The target is a small DUF465 domain-containing protein from Rhodospirillaceae. Its binding site is mostly helical, with one stretch running from greasy to polar and a second patch further along the chain.

Target sequence: MMSRYAQVEALRMVHNQLDLEVQEEIQRPCPDGVRLRRLKSQKLEIKDRISRLMAQRGLATRAIFR

The binder is a 121-residue nanobody, numbered sequentially rather than by an antibody scheme.

Starting design: QVQLVESGGGLVQAGGSLRLSCAASGFTVSDNTMYWYRQAPGKEREWVAAIVSSSGYTRYADSVKGRFTISRDNAKNTVYLQMNSLKPEDTAVYYCNVIIFYSVLNFGLYWGQGTQVTVSA

The predicted pose of the binder on its target:
């Protein structure tokens, strides 16, 4: 069972990996808009989950995502 | 059952080469973005390279660009990391990693057990 800190770190890793996939798709000669929308939706959901978990921690944290 | 098994690590002199393998089961390598990470003693685990599912597009950490090459063999369901011009700072346990999405927020984050790479001066 992961601590809240470990859960946030895992989610940050997932967000970063999704960002790599977005960057790859954008660079293709004919980007797949459906895939891009799905990836961006997943990134947003992960970012929101991280924000909720960090608010529960009560820590003063700087914004890590754009 | 998802499983990742790394192999190919060892002791090598600086300037040498190694090829790491990650044999995958329980999912199809070409359908998923595959990652290599490494962790040196006393340090946080760091990303090394990625090969993206759809295109085979590759990305690398700045510290390994030009020296490391990630690739895959879809017939063997295996990912590789070719490491050339190895340096002592490349000494680490190397991990294969995949994220498998079952839905938007229902995902599995899977790691192999790792393979030790030791680069001597």
């Amino acid at each position: 069972m992961m601590s809240r800190y470990a859960q946030v770190e895992a989610l940050r890793m997932v967000h970063n990996q999704l960002d790599l996939e977005v960057q790859e798709e954008i660079q293709r000669p004919c980007p797949d808009g459906v895939r891009l929308r799905r990836l961006k939706s997943q990134k947003l959901e992960i970012k929101d989950r991280i924000s909720r978990l960090m608010a529960q921690r009560g820590l003063a944290t700087r914004a890590i995502f754009r | 059952q998802v499983q990742l098994v790394e192999s190919g690590g060892g002791l090598v002199q600086a300037g040498g080469s190694l090829r790491l393998s990650c044999a995958a089961s329980g999912f199809t390598v070409s359908d998923n973005t595959m990652y290599w990470y490494r962790q040196a003693p006393g340090k946080e685990r760091e990303w090394v390279a990625a090969i993206v599912s759809s295109s085979g597009y590759t990305r690398y950490a700045d510290s390994v660009k030009g020296r490391f090459t990630i690739s895959r063999d879809n017939a063997k369901n295996t990912v590789y990391l070719q490491m050339n011009s190895l340096k002592p700072e490349d000494t680490a346990v190397y991990y294969c990693n995949v994220i498998i999405f079952y839905s938007v927020l229902n995902f599995g984050l899977y790691w192999g057990q790792g393979t030790q790479v030791t680069v001597s001066a």

All structures and outcomes here are computed by modelling the complex, and none is measured. Each variant is compared with its parent, the best design up to that point.

## Positions 50 and 59

In the binder's CDR2 loop, Ala50 grazes target Leu20 and Arg59 rests against it. With Ala50→Ile + Arg59→Met, would the binder be predicted to hold on more firmly?

No, less firmly, so the parent stays. The model cannot place this variant reliably, leaving no contacts to explain why greasier side chains do not help beside a leucine.

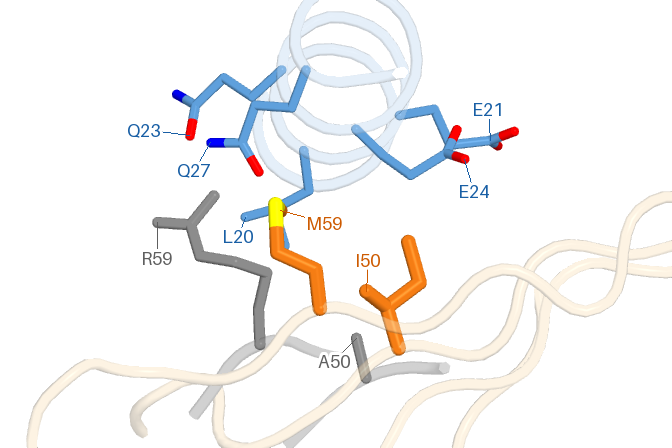
Ala50→Ile + Arg59→Met near target Leu20, Gln23 and Glu24, with old side chains gray, new ones orange and target residues blue. These views use one predicted model apiece and draw its polar contacts as dashes; a bond that most other predictions lack is treated as absent in the text.

## Positions 101 and 103

In CDR3, Phe101 lies against target Leu18, while Ser103 has no lasting contact. Does Phe101→Arg + Ser103→Gly make the modelled binder less effective?

No, far more effective, and both changes carry forward. Arg101 hydrogen-bonds to target Gln17 and forms a salt bridge with Glu21, while Gly103 stays clear of the target. Binder Tyr57 and Arg59 also reach target Gln23, and binder Val104 reaches target Ile46. Pairing opposite charges is a plausible source of the gain, though glycine's flexibility may contribute.

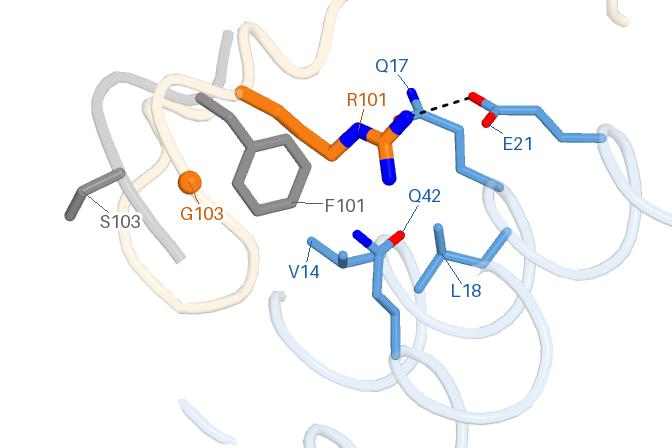
Phe101→Arg + Ser103→Gly near target Gln17, Leu18 and Glu21, with the old binder laid onto the new pose.

## Positions 52 and 99

Binder Val52 touches target Leu20 and Glu24, and binder Ile99 touches target Met13 and Val14. A quick check on Val52→Met + Ile99→Val: is the prediction a gain, loss or wash?

A large loss, and the parent stands. No dependable pose emerges. Methionine may crowd one spot or valine underfill the other, but this pair cannot tell us which.

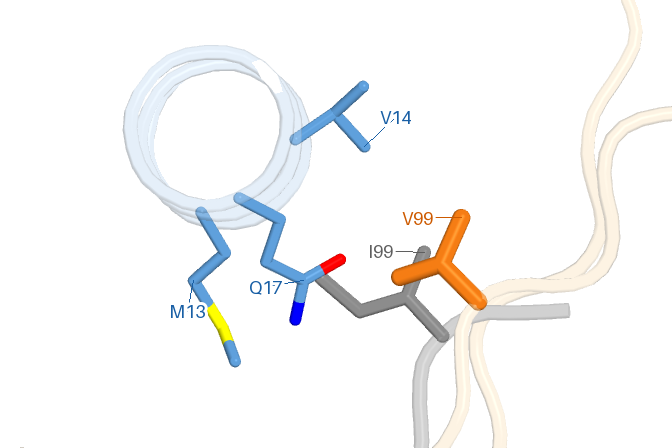
Ile99→Val beside target Met13, Val14 and Gln17.

## Position 52

Val52 sits in CDR2, against target Leu20 and Glu24. Would Val52→Leu alone tighten the predicted grip?

No, it loosens it greatly and is dropped. Leu52 keeps both contacts and adds target Glu21, but binder Tyr57 loses target Gln23. The longer side chain probably disturbs its neighbours' fit, so touching more of the target need not help.

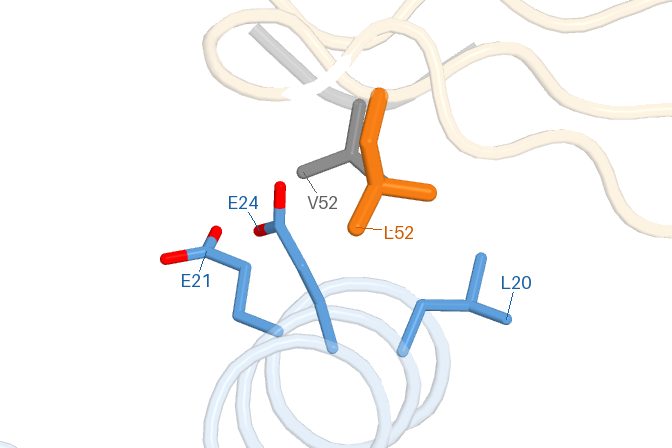
Val52→Leu beside target Leu20, Glu21 and Glu24.

## Position 99

Ile99, in CDR3, covers target Met13 and Val14. Does Ile99→Gln weaken predicted binding?

Yes, severely, so isoleucine stays. The model finds no trustworthy arrangement for the complex. A polar amide is likely a poor partner for these two greasy side chains.

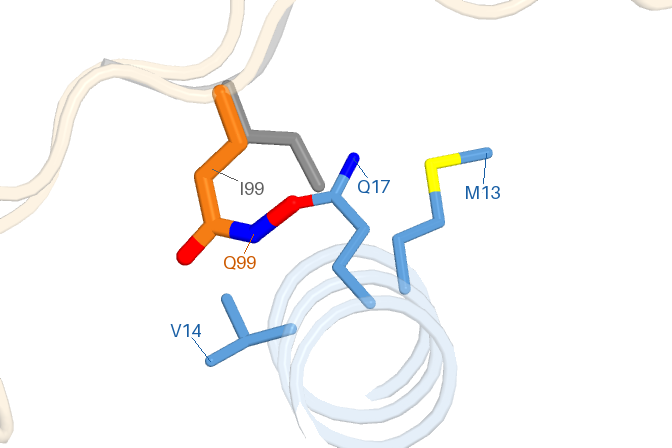
Ile99→Gln beside target Met13, Val14 and Gln17.

## Positions 53 and 54

Neither Ser53 nor Ser54, both in CDR2, touches the target consistently. Is Ser53→Ala + Ser54→Asp a computed gain, loss or wash?

A gain, and this variant becomes the parent. Ala53 only brushes target Glu24, and Asp54 makes no steady contact. Binder Tyr57 picks up target Leu20 and binder Ile99 picks up target Gln17, while binder Tyr35 and Ser55 lose their packing against target Leu20 and Glu24, respectively. The contacts offer no clear explanation, though the loop may settle differently.

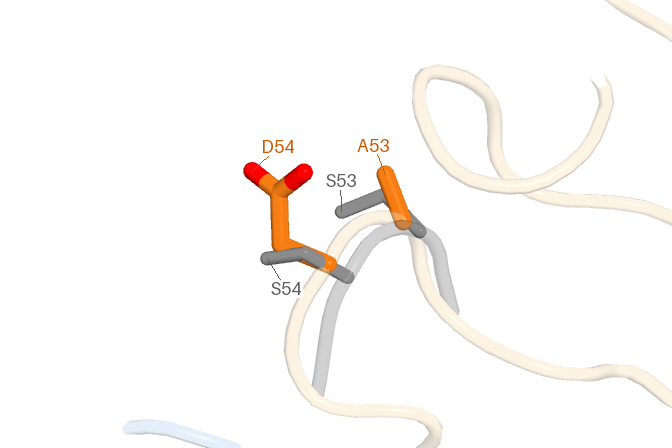
Ser53→Ala + Ser54→Asp, with no target residue close enough to be drawn.

## Position 109

Leu109, late in CDR3, rests on target Ala10 and Met13. With Leu109→Trp, is the binder expected to hold the target more firmly?

No, much less firmly, and the parent is kept. Trp109 retains both contacts and adds target Met2 and Glu9. However, binder Tyr35 loses its hydrogen bond to target Gln17, and although it regains target Leu20, binder Val52 and Tyr57 leave that residue. The bulky ring may shift the whole binder.

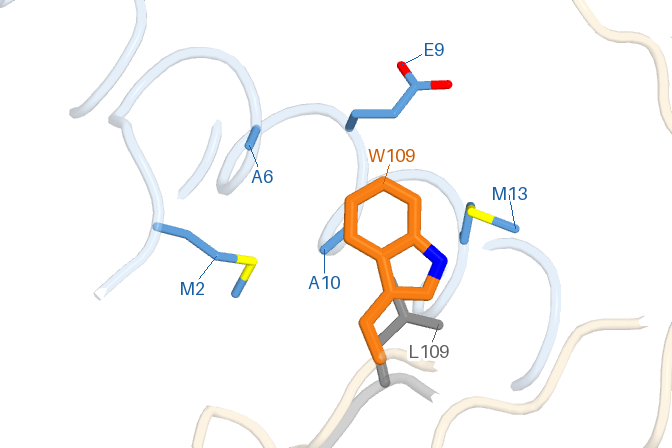
Leu109→Trp among target Met2, Glu9, Ala10 and Met13.

## Positions 57 and 101

Binder Tyr57 spans target Leu20, Gln23, Glu24 and Gln27, and binder Arg101 bonds with target Gln17 and Glu21. Does Tyr57→Trp + Arg101→Tyr leave the binder less effective in the model?

Yes, far less, so neither is kept. Trp57 misses target Leu20. Tyr101 lies against target Val14 and Gln17 and hydrogen-bonds to the Val14 backbone, but the salt bridge is gone, as is binder Tyr35's bond to target Gln17. Losing the charge pair probably hurts, though the tryptophan may too.

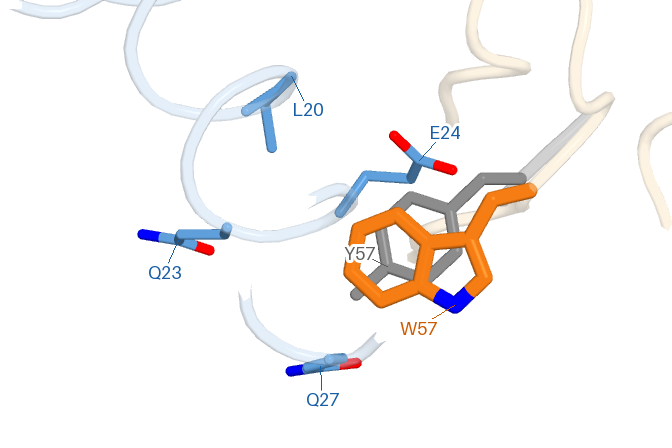
Tyr57→Trp beside target Leu20, Gln23, Glu24 and Gln27.

## Positions 35 and 57

Tyr35, in CDR1, packs against target Gln17 and hydrogen-bonds to it, while binder Tyr57 covers the target from Leu20 to Gln27. What is predicted for Tyr35→Lys + Tyr57→Leu: gain, loss or wash?

A loss, and both tyrosines stay. Lys35 touches target Gln17 without the hydrogen bond, and binder Arg101 loses its bond there too. Leu57 reaches only target Glu24. Either the missing bonds or the reduced coverage could be responsible.

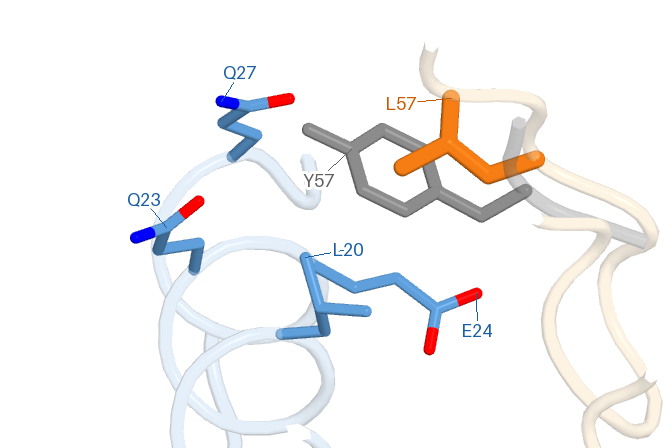
Tyr57→Leu beside target Leu20, Gln23, Glu24 and Gln27.

## Positions 59 and 107

Binder Arg59 leans on target Leu20 and hydrogen-bonds to Gln23. In CDR3, Phe107 sits against target Ala10, Leu11 and Val14. Would Arg59→Tyr + Phe107→Tyr give a firmer predicted hold?

No, a far weaker one, and the parent remains. The pose is too uncertain to read. A hydroxyl at 107 may be unwelcome on so greasy a surface, or Arg59's bond may be missed.

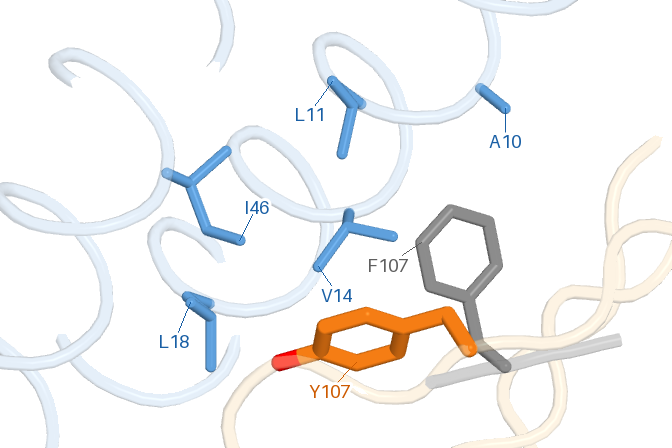
Phe107→Tyr near target Ala10, Leu11, Val14, Leu18 and Ile46.

## Positions 57 and 99

Binder Tyr57 touches target Leu20, Gln23, Glu24 and Gln27, and binder Ile99 now meets target Met13, Val14 and Gln17. Does Tyr57→Phe + Ile99→Val reduce predicted binding?

Yes, sharply, and both are discarded. Phe57 loses target Leu20, Val99 keeps only target Val14, and binder Tyr35 no longer bonds to target Gln17. Removing just a hydroxyl and a methyl group seems to loosen a close fit, though their shares cannot be separated.

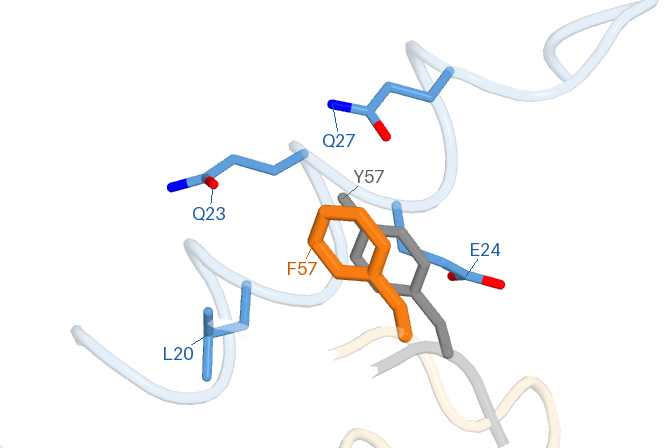
Tyr57→Phe beside target Leu20, Gln23, Glu24 and Gln27.

## Position 109 again

Binder Leu109 still contacts target Ala10 and Met13. Does the model make Leu109→Ile a gain, a loss or a wash?

A gain, and Ile109 joins the parent. It touches the same two residues, so the contacts alone do not explain the result. Isoleucine is as large and greasy as leucine but branches nearer the backbone, which may improve the fit without tryptophan's bulk.

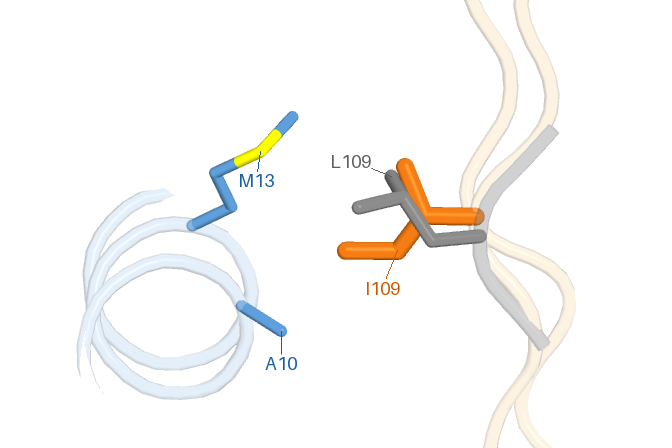
Leu109→Ile beside target Ala10 and Met13.

## Positions 57 and 109

Binder Tyr57 lies along target Leu20, Gln23, Glu24 and Gln27, and binder Ile109 covers target Ala10 and Met13. With Tyr57→Glu + Ile109→Asn, would the modelled binder hold on more firmly?

No, far less firmly, so the parent is unchanged. The model settles on no reliable pose. Glu57 would put a negative charge near target Glu24, and Asn109 a polar group on a greasy patch. Either could be costly.

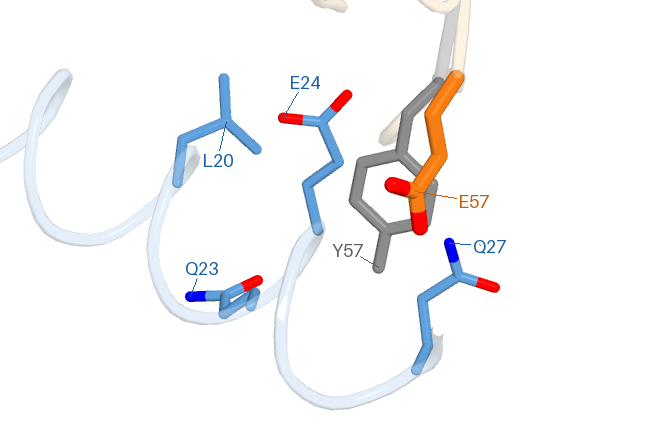
Tyr57→Glu near target Leu20, Gln23, Glu24 and Gln27, with the variant laid onto the parent's pose.

## Positions 52 and 105

Binder Val52 meets target Leu20 and Glu24, while Leu105 in CDR3 rests against target Arg49. Is Val52→Ile + Leu105→Ile predicted to make the binder less effective?

Yes, and neither change carries forward. Ile52 keeps valine's contacts, but Ile105 leaves target Arg49 and merely skims Glu45, Ile46 and Ile64. Binder Tyr57 gains a hydrogen bond to target Gln27 while losing Leu20 and Gln23. Extra bulk at 52 may again unsettle Tyr57, or isoleucine's shape may not suit 105.

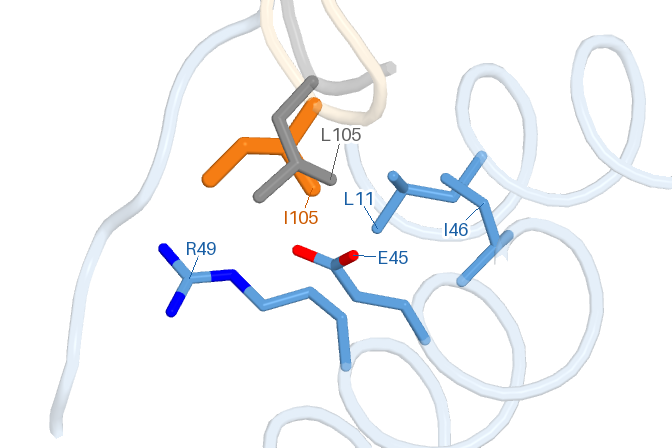
Leu105→Ile near target Leu11, Glu45, Ile46 and Arg49.

## Positions 99 and 104

In CDR3, Ile99 touches target Met13, Val14 and Gln17, and Val104 touches target Gln42, Glu45 and Ile46. Gain, loss or wash: what is computed for Ile99→Gly + Val104→Ala?

A large loss, leaving the parent in place. No credible pose is found. Both changes strip away greasy surface, probably leaving gaps on two parts of the site, and glycine may also slacken the loop.

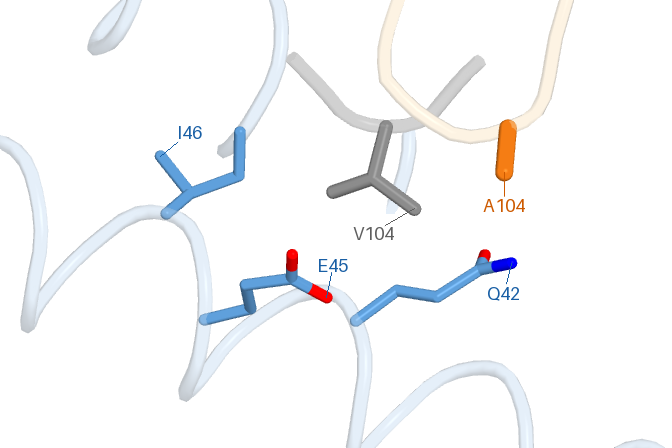
Val104→Ala near target Gln42, Glu45 and Ile46, with the variant laid onto the parent's pose.

## Positions 53 and 97

Binder Ala53 only grazes target Glu24, and Asn97, at the base of CDR3, only grazes target Met13. Would Ala53→Tyr + Asn97→Tyr strengthen the predicted hold?

No, it weakens it greatly, and the parent stays. Tyr53 packs against target Glu21 and hydrogen-bonds to target Arg35, while Tyr97 presses on target Met13. These added contacts do not explain the loss, though two large rings might strain the fit.

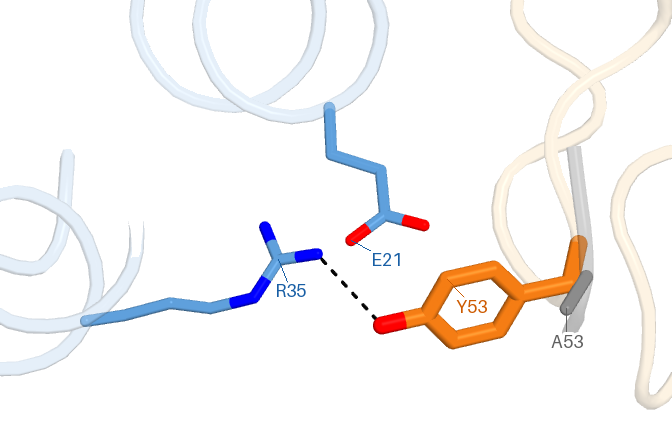
Ala53→Tyr beside target Glu21 and Arg35.

## The resulting design

The best design carries Ser53→Ala + Ser54→Asp + Phe101→Arg + Ser103→Gly + Leu109→Ile. It is predicted to bind far better than the starting design, and the model is confident of its interface.

Final sequence: QVQLVESGGGLVQAGGSLRLSCAASGFTVSDNTMYWYRQAPGKEREWVAAIVADSGYTRYADSVKGRFTISRDNAKNTVYLQMNSLKPEDTAVYYCNVIIRYGVLNFGIYWGQGTQVTVSA

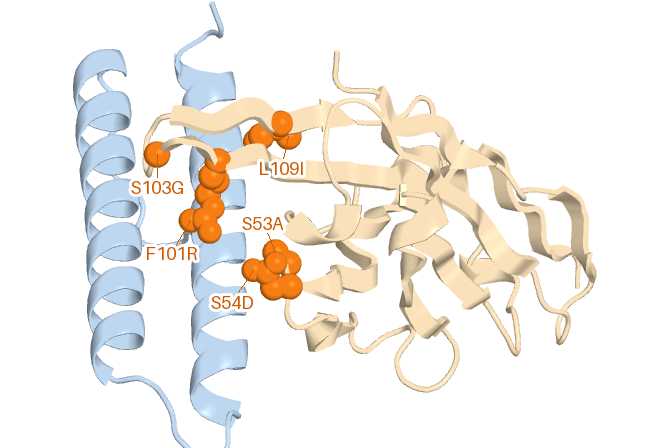
The whole final complex, with the target pale blue, the binder pale orange and side chains that differ from the start shown as orange spheres.

## What this target wants

The predictions favor closely fitting hydrophobic side chains over target Ala10, Leu11, Met13 and Val14. Binder Ile99, Phe107 and Ile109 supply them, with framework Tyr37 and Trp111 also on target Met13. Binder Val104 and Leu105 cover the second patch, from target Gln42 to Arg49.

In the polar middle, they favor hydrogen bonds to target Gln17 from binder Tyr35 and Arg101, with the arginine's positive charge facing target Glu21. From target Leu20 to Gln27, the preferred binder residues are a compact Val52, a broad Tyr57, and Ser55 and Arg59 as hydrogen-bond partners for target Glu24 and Gln23.

The predictions argue against enlarging binder position 52, making 99 polar or smaller, placing tryptophan at 109, or replacing Tyr57. The evidence on Tyr57 and on shrinking 99 comes only from paired changes, so it is less certain. Throughout, a well-matched shape and charge appear to matter more than added contacts.